A phenylalanine sits on a helix of our target, a Nocardia protein of the nitroreductase/quinone reductase family, and offers its ring to an antibody Fv. Let's follow a ranked series of variants of that antibody. Every structure and binding verdict here comes from computation, with no experiment behind it.

Here is the target: MVIITTTGAKSGRAITNPLVYLPDGDRIVLIASNGGADKHPAWYFNLLADPELTLEVGSETYRGKAELVADPERTALYDRMVERLPGFAEYRDKTSREIPVFAVYRTS

And here is the starting antibody: VH: EVQLVQSGAEVKKPGSSVKVSCKASGGIFSDLVISWVRQAPGQGLEWMGGILPIFDLTNYAQKFQGRVTITADESTSTAYMELSSLRSEDTAVYYCARALGLLGLLDSWGQGTLVTVSS VL: NFMLTQPHSVSESPGKTVTISCTRSSGNIGDNSVYWYQQRPGSAPTTVIYRFDVRPSGVPDRFSGSIDSSSNSASLTISGLKTEDEADYYCQSSDTSIGTSVFGGGTKLTVL

The two are predicted to dock like this:
Amino acid sequence: MVIITTTGAKSGRAITNPLVYLPDGDRIVLIASNGGADKHPAWYFNLLADPELTLEVGSETYRGKAELVADPERTALYDRMVERLPGFAEYRDKTSREIPVFAVYRTS
Amino acid sequence: EVQLVQSGAEVKKPGSSVKVSCKASGGIFSDLVISWVRQAPGQGLEWMGGILPIFDLTNYAQKFQGRVTITADESTSTAYMELSSLRSEDTAVYYCARALGLLGLLDSWGQGTLVTVSS
Amino acid sequence: NFMLTQPHSVSESPGKTVTISCTRSSGNIGDNSVYWYQQRPGSAPTTVIYRFDVRPSGVPDRFSGSIDSSSNSASLTISGLKTEDEADYYCQSSDTSIGTSVFGGGTKLTVL
């Protein structure tokens, strides 16, 4: 579980979301599945507008920058999340939208 | 896969404006970020700005602030870039591109639109 | 604002390795993603590296990217150089604090 804080794309306010994540070495991976809904979650658009975010993982809080991931890496990371949490296969099956994937890198 | 088709070449006089169109297909347009880049003959690429259509949210490079307007029409899946007060140094190929965020990778490019500014 | 400086041109023989540098004038190179584009004459650019060192679909694995914090630079390396690699190469990066993006000046690669 990670708690992310993004800047609202319309409001400019801090918006907090608890998410599951995929660990991937020095980065973490966030999947904008929105439970298989046909619309992207609001934090997806927030990160497109301003990629800077705060992450709380366990007892650590740090700043990061999100990068939207292109194919084929997007599909590969999604498949790794399915291996970790099989319910993500059901989310992909519930919608025709391409589910976005972000890689998040810690900033100095 | 997002595909972008731009409007045709234009010849303009100094002091006028040009509006280049960029029609997107292969995605949900309101969710795409469309960015604009120009390239003067024999010169490098120059970022102009971009739009996130769902919120009509734009960023502009400082050099073009006040002269460039980027808009989107969701009903036609078309983005527009308008550059006003044209000068001869604005002669360039103008590209639109699908971006992975307002400051992100430009992962799919239009074919380019030549704008010639001459007196 | 900041600048990205590239060499104007580089050349090398087929089969050899070439490296194209991209030096950032202010701010840390590692704090914002670096993208690399290839442009052949008369064509729109295409992506060869995004986020420092990642290749999109269809880009050969002889293309690689790296950063060096001490010189505040990114590099595009092309090994096993082929004549079809002859093109202009641009780096791009951003400053998220002021909402701007910048291309490097471009590098013409000649394959002899």

Numbering runs sequentially along each chain, without an antibody scheme. That phenylalanine is target F45, and heavy-chain D31, I54 and F55 gather around it, while heavy-chain L52, L100 and L102 cover target L48, A49 and L68. The light chain faces a more charged surface, hydrogen bonding to target E52, K65, E67 and E73. Each step starts from the best design so far, which we'll call the working design.

Step 1 swaps heavy-chain F to D at position 55 and light-chain R to L at position 51. Predicted binding strength seems far lower than for the working design. The phenylalanine lay against target A9, K10 and F45, and the arginine made a salt bridge to target E73 and a hydrogen bond to Y105. The variant can't be placed reliably, but trading a ring for a charge, and a charge for a hydrocarbon, plausibly mismatches both patches.

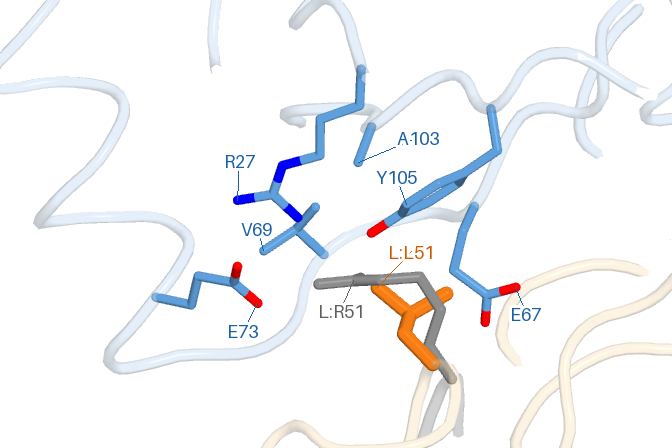
Light-chain R to L at position 51, laid onto the earlier pose near target E67, E73 and Y105, with the old side chain gray, the new orange and the target blue. Dashes in these pictures mark polar contacts in a single prediction; the text follows the consensus of the predictions, so the two can differ.

Step 2 combines heavy-chain D to R at position 31 with light-chain Y to F at 50, R to N at 51 and S to G at 57. The computed binding verdict: much worsened. No trustworthy pose emerges, so we reason from the old contacts. The aspartate hydrogen bonded to target H40, and the tyrosine to target E73 and the A70 backbone, which a phenylalanine ring cannot do. Light-chain 51 also loses its charge opposite target E73.

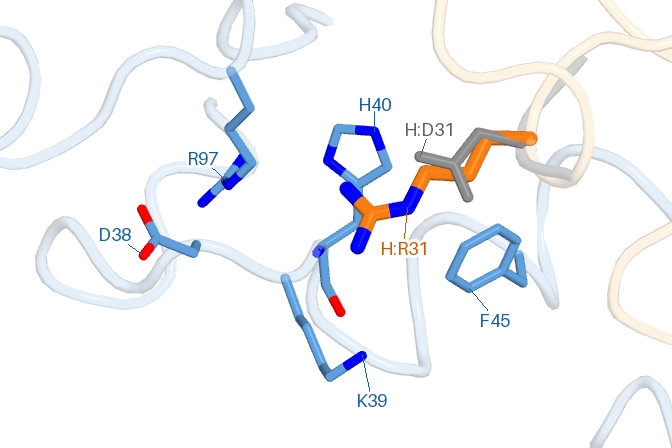
Heavy-chain R replacing D at position 31, laid onto the earlier pose near target K39, H40 and F45.

Step 3 takes heavy-chain F to Y at position 55 and light-chain Y to L at 35. Per the model, binding moves sharply downward. Again the pose is uncertain. Light-chain Y35 touched and hydrogen bonded to target E67, and leucine has no hydroxyl to offer, while the heavy-chain ring gains one near target F45. This pair alone can't separate the effects.

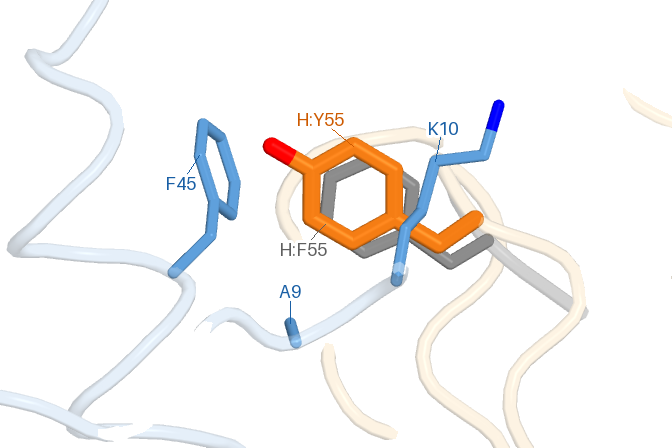
Heavy-chain F to Y at position 55, with target A9, K10 and F45.

Step 4, still from the start, swaps heavy-chain I to T at position 28, F to Y at 55 and L to Y at 100, plus light-chain P to F at 56. Modelled binding seems stronger, and all four swaps enter the working design. Heavy-chain Y100 reaches beyond target L68 to V69 and A70, and light-chain F56 also settles against A70, so broader aromatic cover may explain the gain. Heavy-chain T28 makes no lasting contact. Heavy-chain Y55 keeps the old ring's partners, which casts suspicion on the light-chain swap in step 3.

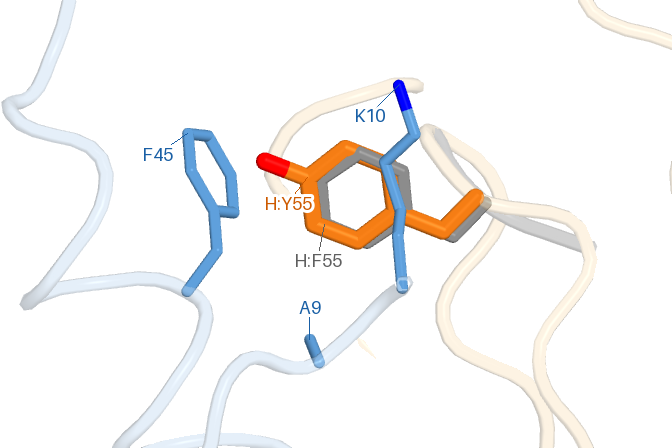
Target A9, K10 and F45 around heavy-chain F to Y at position 55.

Step 5 brings heavy-chain V to A at position 33, with light-chain N to S at 32, S to A at 33 and S to L at 97. The predicted verdict: greatly worsened. The heavy-chain alanine loses valine's contact with target L48. Light-chain S32 still bonds to target K65, and light-chain A33 bonds to target E67 through its backbone, but light-chain Y35 lets go of E67. The losses at L48 and E67 are the likeliest costs.

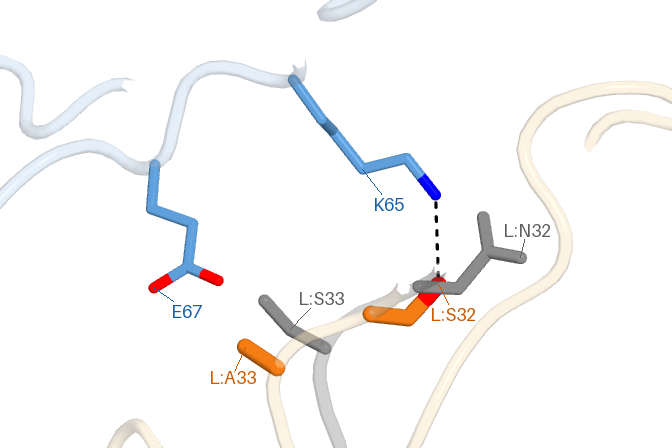
Light-chain S to A at position 33 and N to S at 32, with target K65 and E67.

Step 6 swaps heavy-chain Y to L at position 100, and light-chain F to P at 56, T to N at 96 and S to K at 97. In the model, binding falls far below the working design's. The first two swaps give up the added contacts with target V69 and A70, and light-chain Y50 loses its bond to the A70 backbone. Light-chain N96 keeps target P51 and E52 but drops K65. Uncovering A70 probably contributes.

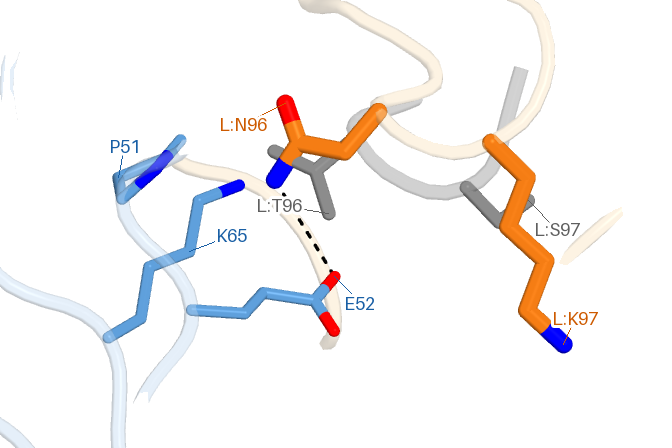
Light-chain T to N at position 96 and S to K at 97, with target P51, E52 and K65.

Step 7 tries heavy-chain L to I at position 52 and L to V at 102, with light-chain T to N at 96 and S to Q at 97. Predicted binding looks much weaker. Heavy-chain I52 shifts from target F45 to L48 and A49. The shorter heavy-chain V102 keeps its backbone bond to target L48 but no longer reaches A49. Light-chain N96 retains only target P51, and light-chain Y50 again loses its bond to target A70. The blame could be shared.

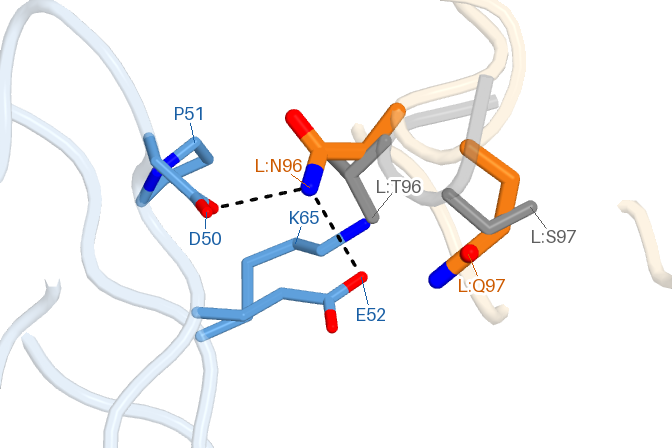
Light-chain T to N at position 96 and S to Q at 97, with target P51, E52 and K65.

Step 8 joins heavy-chain Y to L at position 100 with light-chain N to Y at 32, R to W at 51 and F to L at 56. The modelled verdict: worsened. Tryptophan lies against target K65, E67 and Y105, but without arginine's salt bridge or hydrogen bond. Target K65 loses its hydrogen bonds from light-chain 31, 32 and 96, and cover over target A70 thins. The new bulk apparently doesn't repay those losses.

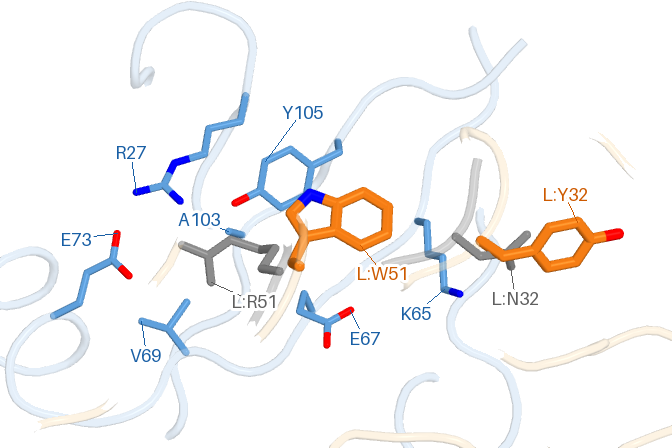
Light-chain R to W at position 51 and N to Y at 32, with target K65, E67, E73 and Y105.

Step 9 swaps light-chain V to I at position 54 and G to K at 99. Per the model, binding moves upward, and both swaps carry forward. Valine only grazed target E73, whereas the longer isoleucine rests against it. Lysine forms a salt bridge with target D50, where glycine had no regular partner. Either could supply the gain.

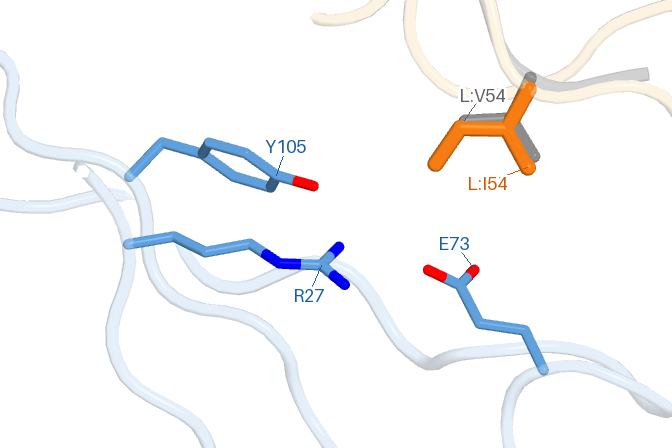
Light-chain V to I at position 54, with target R27, E73 and Y105.

Step 10 swaps heavy-chain P to I at position 53 and D to A at 107. Computed binding strength seems higher, so this becomes the working design. Neither position holds onto the target, before or after. Elsewhere, heavy-chain L52 picks up target L48 and light-chain Y50 picks up target E67. The loops may settle differently, but direct contacts don't explain this result.

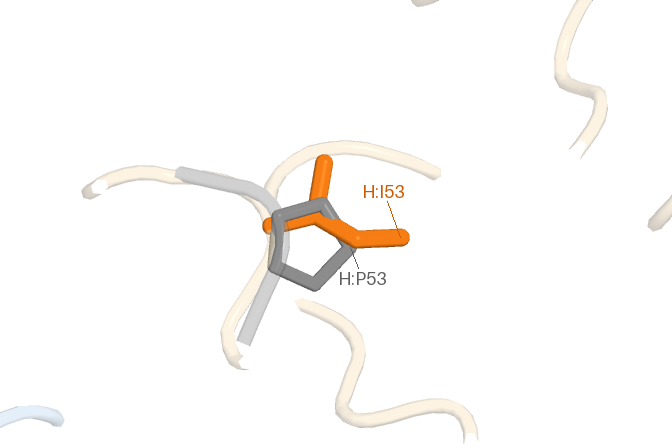
Heavy-chain P to I at position 53, with no target residue near enough to draw.

Step 11 takes light-chain S to Y at position 57 and T to E at 96. The predicted verdict: steady, so the working design stays. Tyrosine, like serine, merely brushes target D71 and P72. Glutamate keeps target P51, gives up threonine's hydrogen bonds to E52 and K65, and sits near the like-charged D50. The contacts don't tell us why that costs so little.

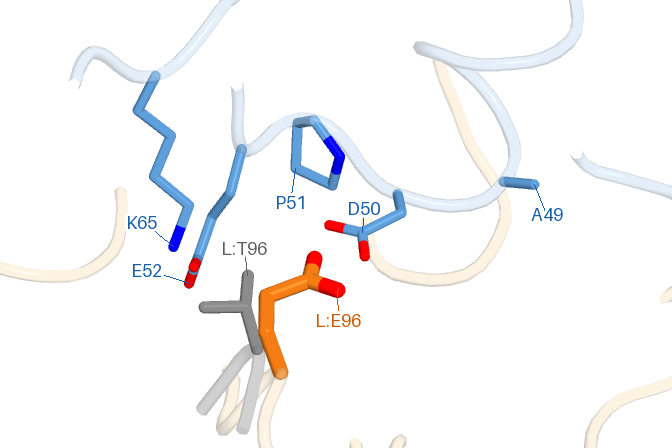
Light-chain T to E at position 96, with target D50, P51, E52 and K65.

Step 12 takes light-chain S to P at position 57 and T to L at 96. Modelled binding moves neither up nor down to speak of, and neither swap is kept. Proline meets target A70, while leucine touches target P51 and E52 without hydrogen bonds. Threonine's bonds may be dispensable, or the new contact may offset them.

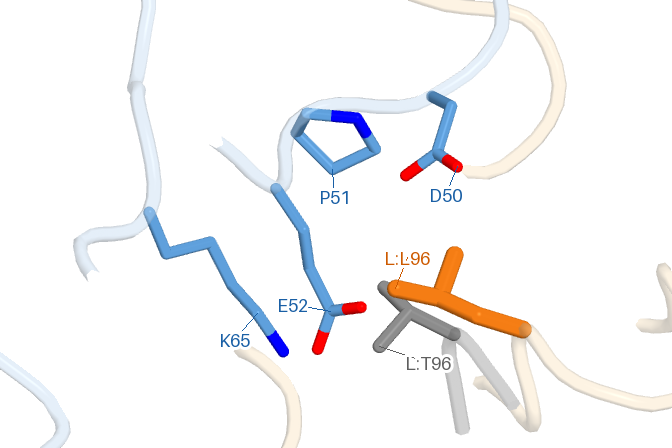
Light-chain T to L at position 96, with target P51, E52 and K65.

Step 13 swaps heavy-chain I to A at position 54, Y to L at 55 and G to L at 101, plus light-chain N to D at 32. Expected binding strength is lower than the working design's. Heavy-chain A54 still touches target F45, but heavy-chain L55 keeps only target K10, and heavy-chain D31 also leaves F45. Heavy-chain L101 gains target L48 and P51, and light-chain D32 forms a salt bridge with target K65. Those gains seem outweighed, perhaps by the uncovering of F45.

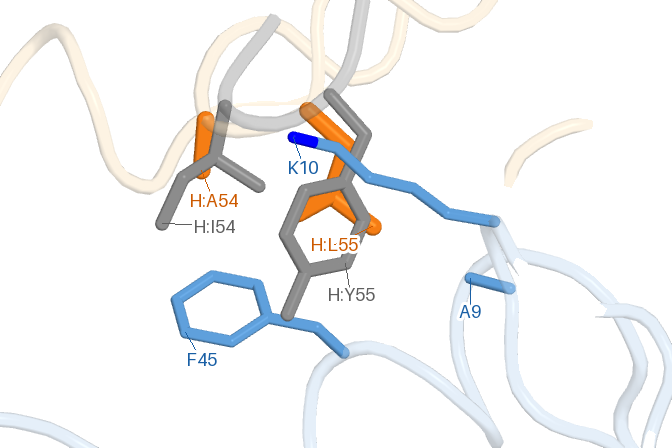
Heavy-chain Y to L at position 55 and I to A at 54, with target A9, K10 and F45.

Step 14 swaps heavy-chain D to W at position 31 and L to W at 52. The computed verdict: severely worsened. The aspartate sat against target H40 and F45, and the leucine against L48. Two large indole rings may overcrowd this patch, though without a dependable pose that remains a guess.

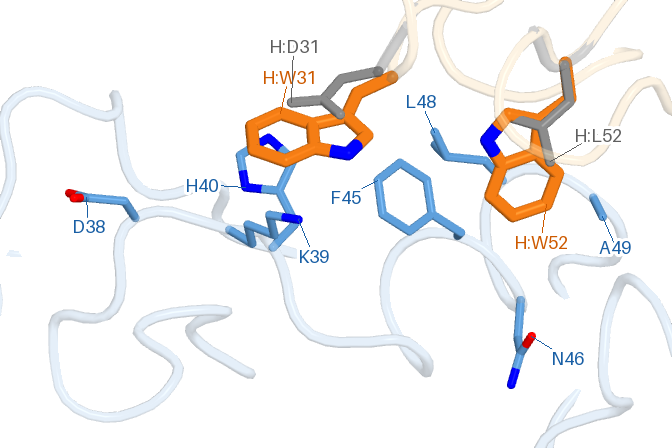
Heavy-chain D to W at position 31 and L to W at 52, laid onto the earlier pose near target H40, F45 and L48.

Step 15 pairs heavy-chain Y to F at position 55 with light-chain N to D at 32. Per the model, binding stays about where it is, and so does the working design. Either ring covers target A9, K10 and F45, suggesting that the hydroxyl is optional. At target K65, a salt bridge replaces a hydrogen bond with no evident net benefit.

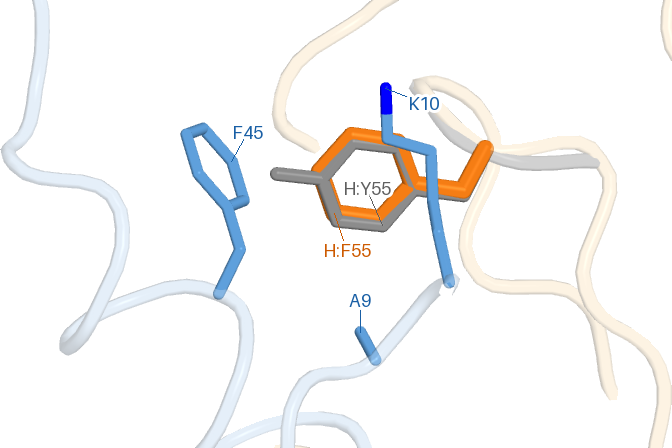
Heavy-chain Y to F at position 55, with target A9, K10 and F45.

Step 16 pairs heavy-chain L to Y at position 32 with light-chain N to D at 32. Predicted binding seems level with the working design, which we keep. Neither heavy-chain side chain steadily engages the target, and the aspartate again pairs with target K65. Perhaps the cost of shedding water cancels the added attraction.

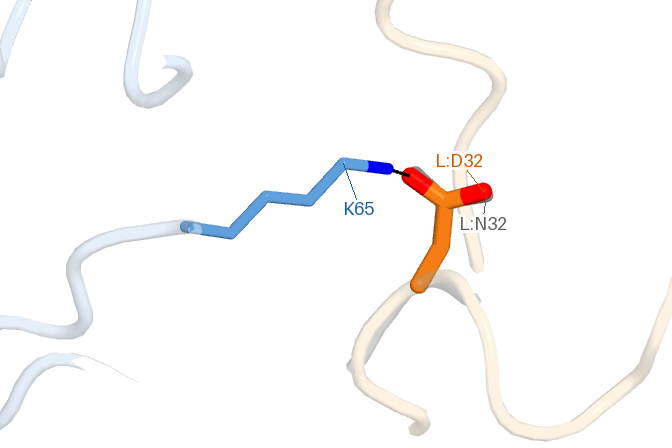
Light-chain N to D at position 32, with target K65.

Step 17 swaps heavy-chain I to R at position 54 and light-chain T to D at 96. The modelled verdict: steady, with nothing carried forward. Arginine preserves the contact with target F45, presumably through its long stem, though it nears the positive K39. Aspartate gains a salt bridge to target K65 but sits beside the negative E52, so attraction and repulsion may balance.

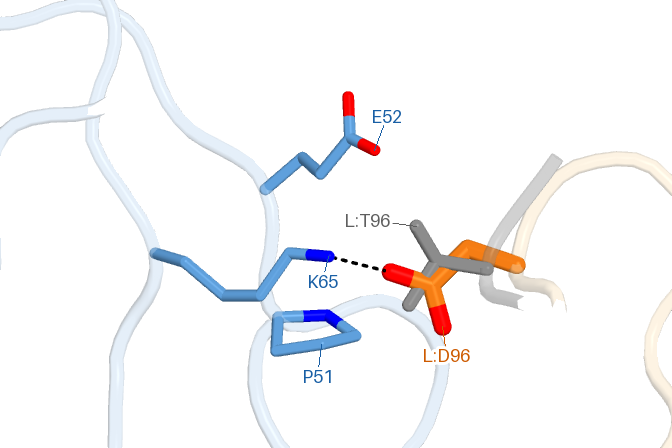
Light-chain T to D at position 96, with target P51, E52 and K65.

Step 18 swaps light-chain D to W at position 31 and T to N at 96. Computed binding shows no real movement, and the working design stands. Light-chain 31 bonds to target K65 through its backbone, which tryptophan does too. Asparagine trades threonine's contacts for hydrogen bonds to target D50 and E52. That suggests the accompanying swaps mattered in steps 6 and 7.

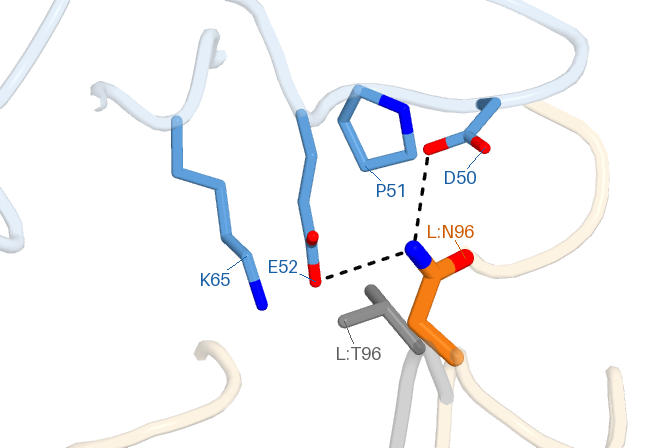
Light-chain T to N at position 96, with target D50, P51, E52 and K65.

The best design overall is the one from step 10, carrying the swaps of steps 4, 9 and 10. It is predicted to bind far better than the start, with a confidently modelled interface.

Here is its sequence: VH: EVQLVQSGAEVKKPGSSVKVSCKASGGTFSDLVISWVRQAPGQGLEWMGGILIIYDLTNYAQKFQGRVTITADESTSTAYMELSSLRSEDTAVYYCARAYGLLGLLASWGQGTLVTVSS VL: NFMLTQPHSVSESPGKTVTISCTRSSGNIGDNSVYWYQQRPGSAPTTVIYRFDIRFSGVPDRFSGSIDSSSNSASLTISGLKTEDEADYYCQSSDTSIKTSVFGGGTKLTVL

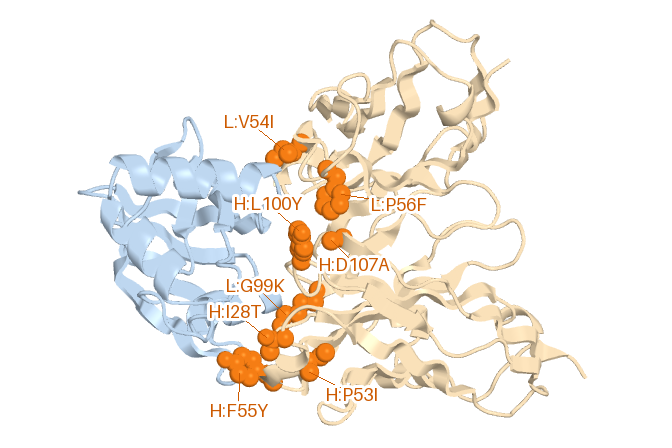
The whole final complex, with the target pale blue, the binder pale orange and side chains that differ from the start as orange spheres.

So what does this target want? Around target F45 and L48, the predictions favor phenylalanine or tyrosine at heavy-chain 55, with moderate aliphatic side chains such as heavy-chain V33, L52 and L102, the last also bonding backbone to backbone. Over target L68 to A70, they favor aromatic cover from heavy-chain Y100 and light-chain F56. Around target E67 and E73, they favor hydrogen-bonding tyrosines at light-chain 35 and 50, alongside light-chain S33 and R51. Target K65 accepts asparagine or aspartate at light-chain 32, and light-chain 96 tolerates varied chemistry despite its contacts.

Light-chain I54 and K99 and heavy-chain I53 and A107 accompany predicted gains, yet none is a steady contact in the final complex, and light-chain R51 ends up resting on target E67 and Y105 without its salt bridge. Since the swaps always come in groups, each preference is an inference. With that caution, the predictions argue against uncovering target F45 or A70, removing the light chain's polar partners for target E67 and E73, or putting tryptophans at heavy-chain 31 and 52 together.